Q: A histidine sits amid the binding site of this target, an Rrf2 family transcriptional regulator from the Terrabacteria group.

The target sequence is: MNHQYAVAVHILSLLDHQPASSSEELAGSVGVHPVVIRTVTGLLRRAGLLETRRGVPGARLARPPREITLLDVYRAVNAPEQMLKHHPRPNVACPVGANIQAVLDATSRRAQDALEAELAAHSLGDVLGDLQTRIEQMSAPTAD

The starting design, a 76-residue minibinder, is: SERRVRQMLMLADMHIFVASRNAEQGKLKRAKRMVRRAKRVMRRIAKRDIPKAVKKILKMFKRFLKRIEKEIKAKS

How do the two meet?

A: All structures and outcomes here are computed predictions, with no binding measurements behind them. On the binder's first helix, Phe17 lies against that histidine, target His17, and against target Leu128, Leu131, Gln132 and Ile135. Binder Met14, Val18 and Arg21 cover more of the target helix bearing Ile135. The binder's third helix meets target Gln18, Pro19 and Glu25.

Q: Binder Phe64, on the third helix, rests against target Gln18. What does F64W do?

A: This variant is predicted to bind better and becomes the best design so far. Trp64 keeps the Gln18 contact and also reaches target Leu14, while binder Ile57 settles against target Gly28. The added packing may account for the gain.

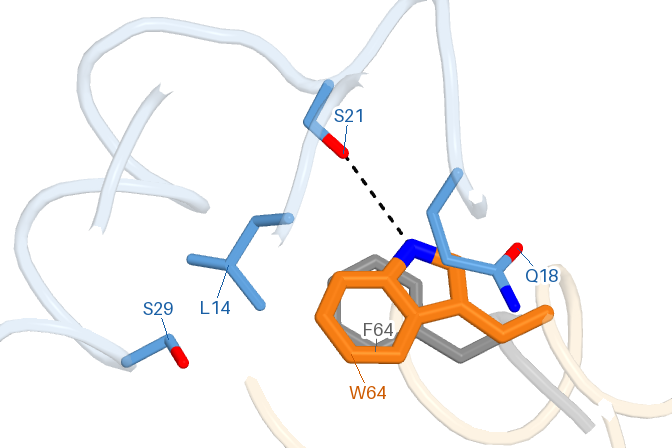
F64W is shown near target Leu14 and Gln18, with the old side chain gray, the new one orange and target residues blue. Each close-up shows one of several predicted models, with close polar atoms joined by dashes; the text goes by what most predictions agree on, which may be fewer bonds.

Q: Binder Arg21 lies along target Leu128 and Gln132 and hydrogen bonds to the latter. What about R21T?

A: It is expected to be a much weaker binder, with no reliable placement on the target, so Arg21 stays. Threonine is probably too short to supply either arginine's packing or its hydrogen bond.

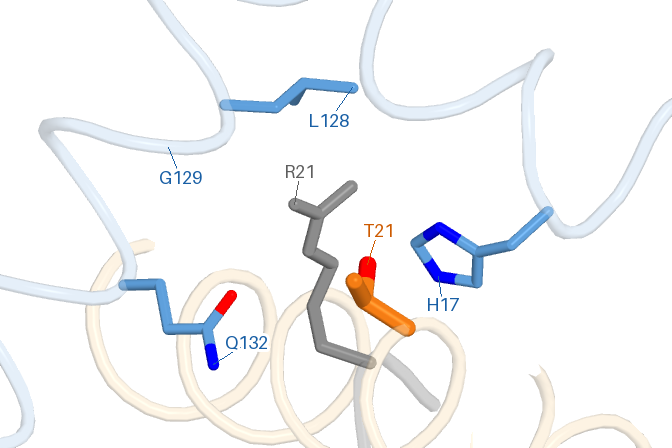
R21T is shown with target His17, Leu128 and Gln132.

Q: On the third helix, binder Arg67 touches Pro19 in a target loop. How does R67K fare?

A: Predicted binding is about the same, and the swap is not kept. Lys67 only grazes target Gln18 and Pro19, which suggests that arginine's closer contact contributes little.

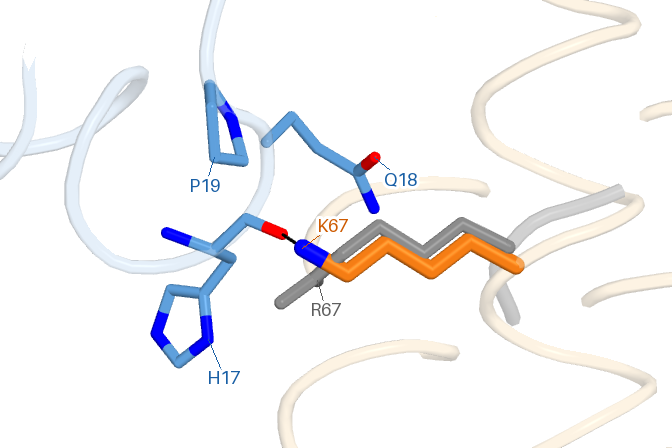
R67K appears beside target His17, Gln18 and Pro19.

Q: What if W64K replaces the binder tryptophan lying against target Leu14 and Gln18?

A: The variant is predicted to bind worse, so Trp64 remains. Lys64 still touches Gln18 and hydrogen bonds to target Ser29, but the Leu14 contact goes, as does that between binder Ile57 and target Gly28. The new bond may not repay the lost packing and the cost of partly shielding a charge from water.

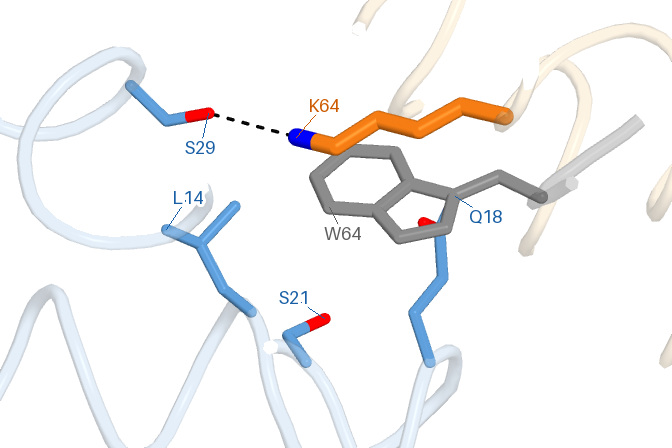
W64K is drawn with target Leu14, Gln18 and Ser29.

Q: Binder Phe17 sits among target His17, Leu131 and their neighbours, Met60 touches target Glu25, and Arg63 forms a salt bridge with that glutamate. What happens with F17Y, M60L and R63S together?

A: That combination is predicted to bind far worse and is dropped. No dependable complex emerges. Adding a hydroxyl to an enclosed ring or removing the salt bridge could each hurt, but this variant cannot separate the swaps.

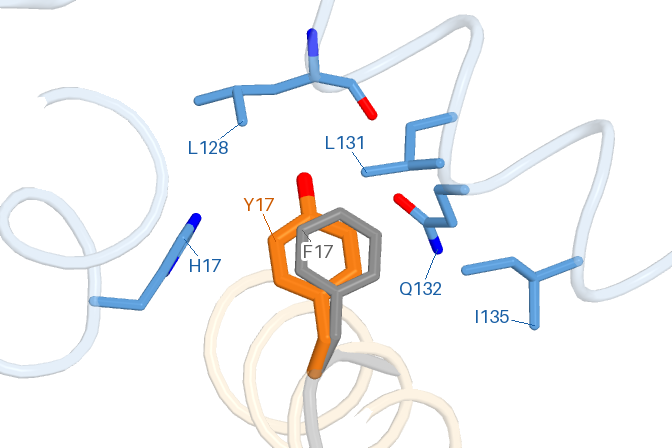
F17Y, with the variant laid onto the earlier design's pose, is shown among target His17, Leu131 and Ile135.

Q: And M14W, R21Q and M60Q? Binder Met14 touches target Ile135, Arg21 meets target Leu128 and Gln132, and Met60 lies against target Glu25.

A: The expected result is a much weaker binder, with no trustworthy arrangement, and none of the swaps is kept. Losing Arg21 is a plausible cause given R21T, though the bulky tryptophan or the more polar residue at 60 may contribute.

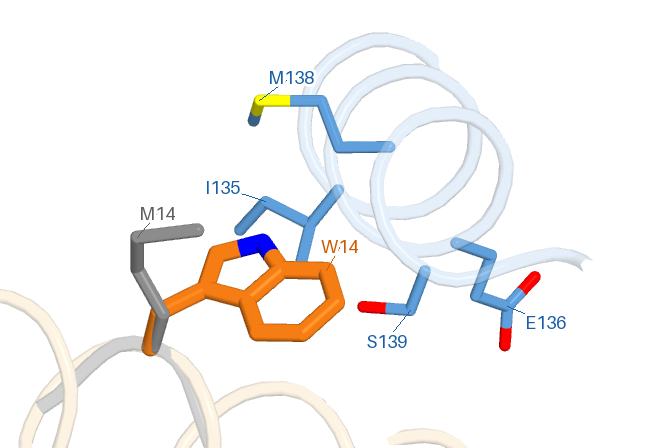
M14W, with the variant overlaid on the earlier design's pose, appears near target Ile135, Met138 and Ser139.

Q: F17H keeps a ring where binder Phe17 contacts target His17, Leu128, Leu131, Gln132 and Ile135. How does it compare?

A: It is predicted to bind far worse, so phenylalanine stays. The binder's position becomes uncertain. Histidine is smaller and more polar, and probably suits this largely hydrophobic patch poorly.

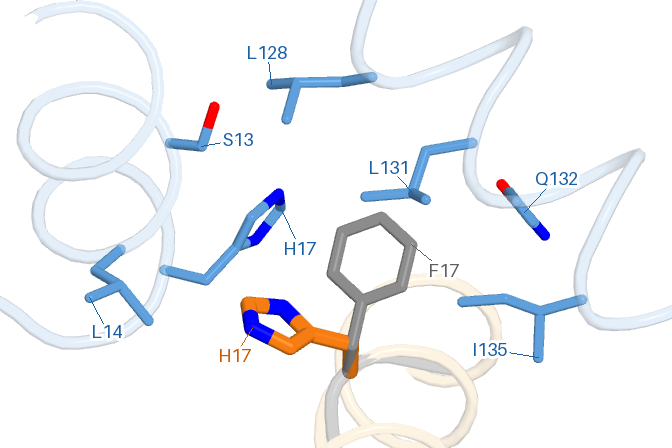
F17H, with the variant set on the earlier design's pose, is drawn among target His17, Leu128, Leu131 and Ile135.

Q: In the best design so far, binder Asn22 hydrogen bonds to target Glu136, and binder Arg63 pairs with target Glu25. What do N22S and R63K do?

A: Together they are expected to make a much weaker binder, and both are discarded. There is no reliable complex to inspect. Each swap shortens a side chain and might put its polar partner out of reach, but neither can be blamed individually.

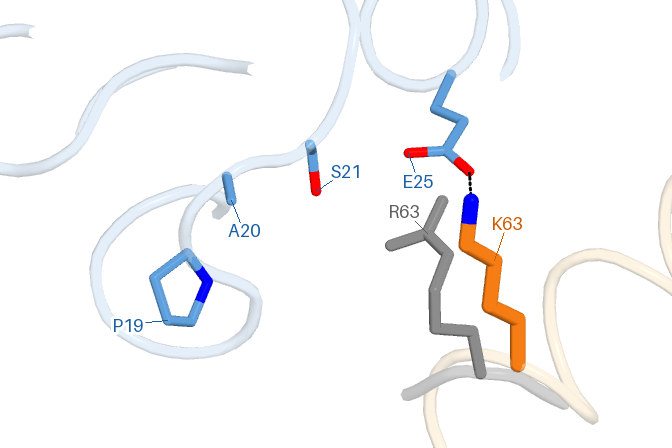
R63K is shown near target Pro19, Ser21 and Glu25.

Q: Binder Ser20 touches and hydrogen bonds to target His17, while binder Trp64 covers target Leu14 and Gln18. What comes of S20N with W64N?

A: This pair is predicted to bind better, and both carry forward. Asn20 rests against His17 without the hydrogen bond, and Asn64 gives up Leu14 but hydrogen bonds to Gln18. Binder Asp13 gains hydrogen bonds to target His17 and Gln18, and binder Ile16 now touches His17. This polar network may outweigh the lost ring, although each swap's share is unknown.

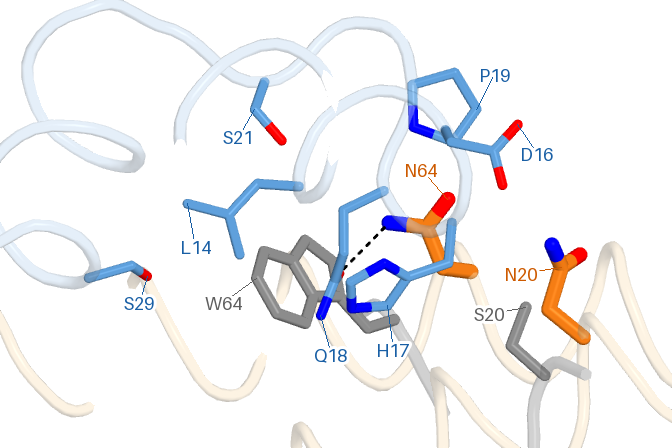
W64N and S20N appear with target Leu14, His17 and Gln18.

Q: Binder Phe61, on the third helix, also leans on target Gln18. What about F61Y?

A: It is expected to be a stronger binder and becomes the best design so far. Tyr61 touches Gln18 just as phenylalanine does, so the contacts do not explain the gain.

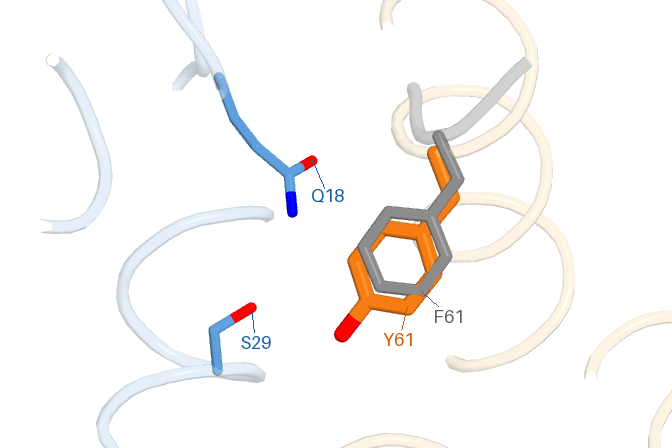
F61Y is drawn beside target Gln18 and Ser29.

Q: Suppose D13Y and F17Y come together, replacing the binder aspartate bonded to target His17 and Gln18 and the phenylalanine beside target Leu131 and Ile135?

A: The variant is predicted to bind much worse and is set aside, with no convincing docked structure. F17Y is a suspect, since it also appears in an earlier unfavorable combination, but losing the aspartate's hydrogen bonds could matter too.

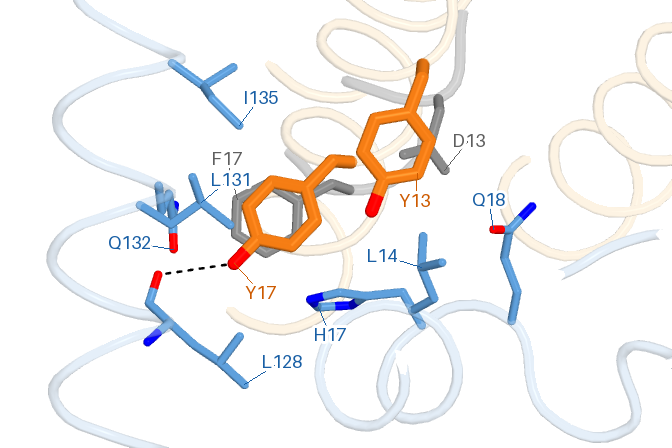
F17Y and D13Y are shown with target His17, Gln18, Leu131 and Ile135.

Q: How about D13H, V18L and I57Y? Binder Asp13 bonds to target His17 and Gln18, Val18 touches target Ile135 and Glu136, and Ile57 touches target Gly28.

A: This variant is predicted to bind better, and all three swaps are kept. His13 retains the hydrogen bond to His17, Leu18 has the same partners as valine, and Tyr57 hydrogen bonds to the Gly28 backbone. Binder Met14 now reaches target Met138 and Ser139, and binder Met60 reaches Gln18. In exchange, binder Ile16, Phe17 and Asn22 lose their contacts with target His17, Leu128 and Glu136, respectively. The binder may be settling into a better overall fit, for which no single swap can take credit.

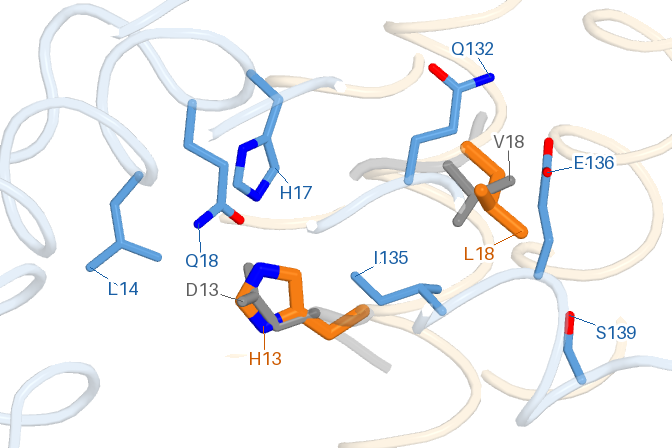
V18L and D13H appear with target His17, Gln18, Ile135 and Glu136.

Q: Binder Phe17 now contacts target His17, Leu131, Gln132 and Ile135. What does F17Y do alone?

A: It is expected to give a far weaker binder, without a credible placement, so Phe17 remains. Only a hydroxyl has been added, which suggests that the site lacks either room or a hydrogen bonding partner for it.

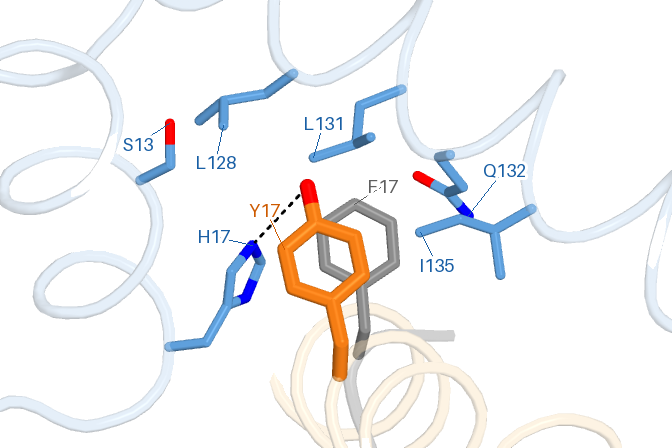
F17Y is drawn among target His17, Leu131, Gln132 and Ile135.

Q: Binder Arg21 still lies against target Leu128 and bonds to target Gln132. How does R21H fare?

A: The variant is predicted to bind far worse and is not kept. Its position on the target is unresolved. Histidine can form hydrogen bonds, but like threonine and glutamine it probably lacks arginine's reach, and it is usually uncharged.

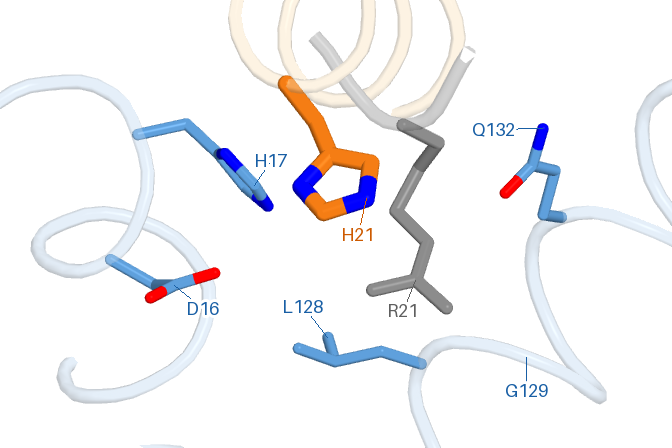
R21H is shown near target Asp16, Leu128 and Gln132.

Q: Binder Asn22, on the first helix, now only brushes target Gln132. What follows from N22Y?

A: A stronger binder is expected, and the swap is kept. Tyr22 hydrogen bonds to target Glu136, so the longer side chain seems to span a gap that asparagine no longer bridges.

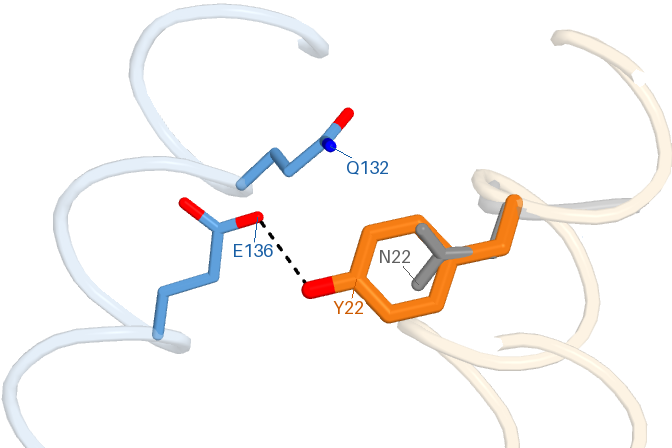
N22Y appears beside target Gln132 and Glu136.

Q: Binder Asn20 rests on target His17, and binder Arg63 holds its salt bridge with target Glu25. What about N20L with R63K?

A: This variant is predicted to bind much worse, so neither swap is adopted. Leu20 still touches His17, but Lys63 makes no lasting contact with the target. The lost salt bridge is a likely cause, though a hydrophobic residue at 20 may also carry a cost.

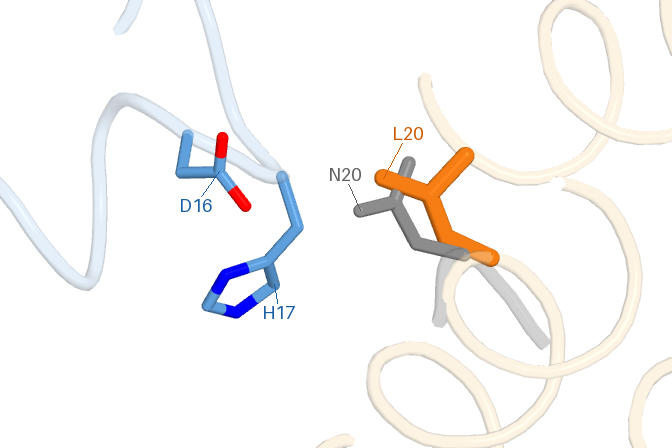
N20L is drawn with target Asp16 and His17.

Q: Which design comes out best overall?

A: The one carrying D13H, V18L, S20N, N22Y, I57Y, F61Y and F64N, with position 64 changed by way of tryptophan. It is predicted to bind far better than the start, and its interface is modelled with confidence.

Its sequence is: SERRVRQMLMLAHMHIFLANRYAEQGKLKRAKRMVRRAKRVMRRIAKRDIPKAVKKYLKMYKRNLKRIEKEIKAKS

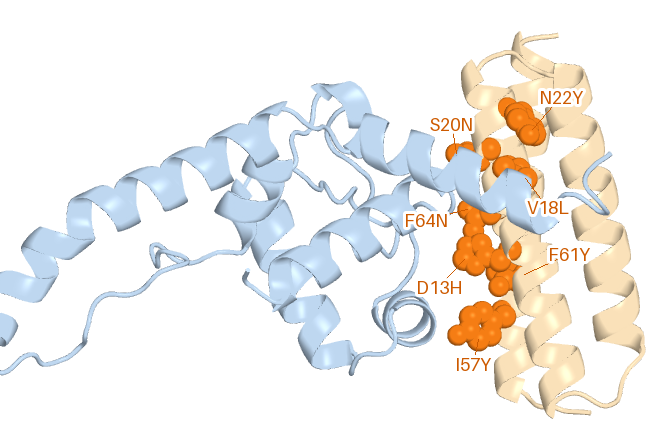
The whole final complex is shown with the target pale blue, the binder pale orange and side chains that differ from the start as orange spheres.

Q: What does this target want from a binder?

A: The predictions favor a first helix anchored by Phe17, a nonpolar ring between target His17, Leu131 and Ile135, and by Arg21, long enough to lie along target Leu128 and bond to Gln132. Around them, binder Met14 and Leu18 give target Ile135 hydrophobic cover, binder His13 and Asn20 offer polar side chains to target His17, and binder Tyr22 reaches target Glu136.

On the third helix, they favor Arg63 opposite target Glu25, although that arginine is never changed alone, and an uncharged residue at 64 against target Gln18. Binder Tyr57 and Tyr61 arrive in improved variants but show no clear target contact in the final model, so their roles are uncertain.

The swaps to avoid are a more polar ring at binder position 17, a shorter side chain at 21, lysine at 64 and probably any loss of the salt bridge at 63.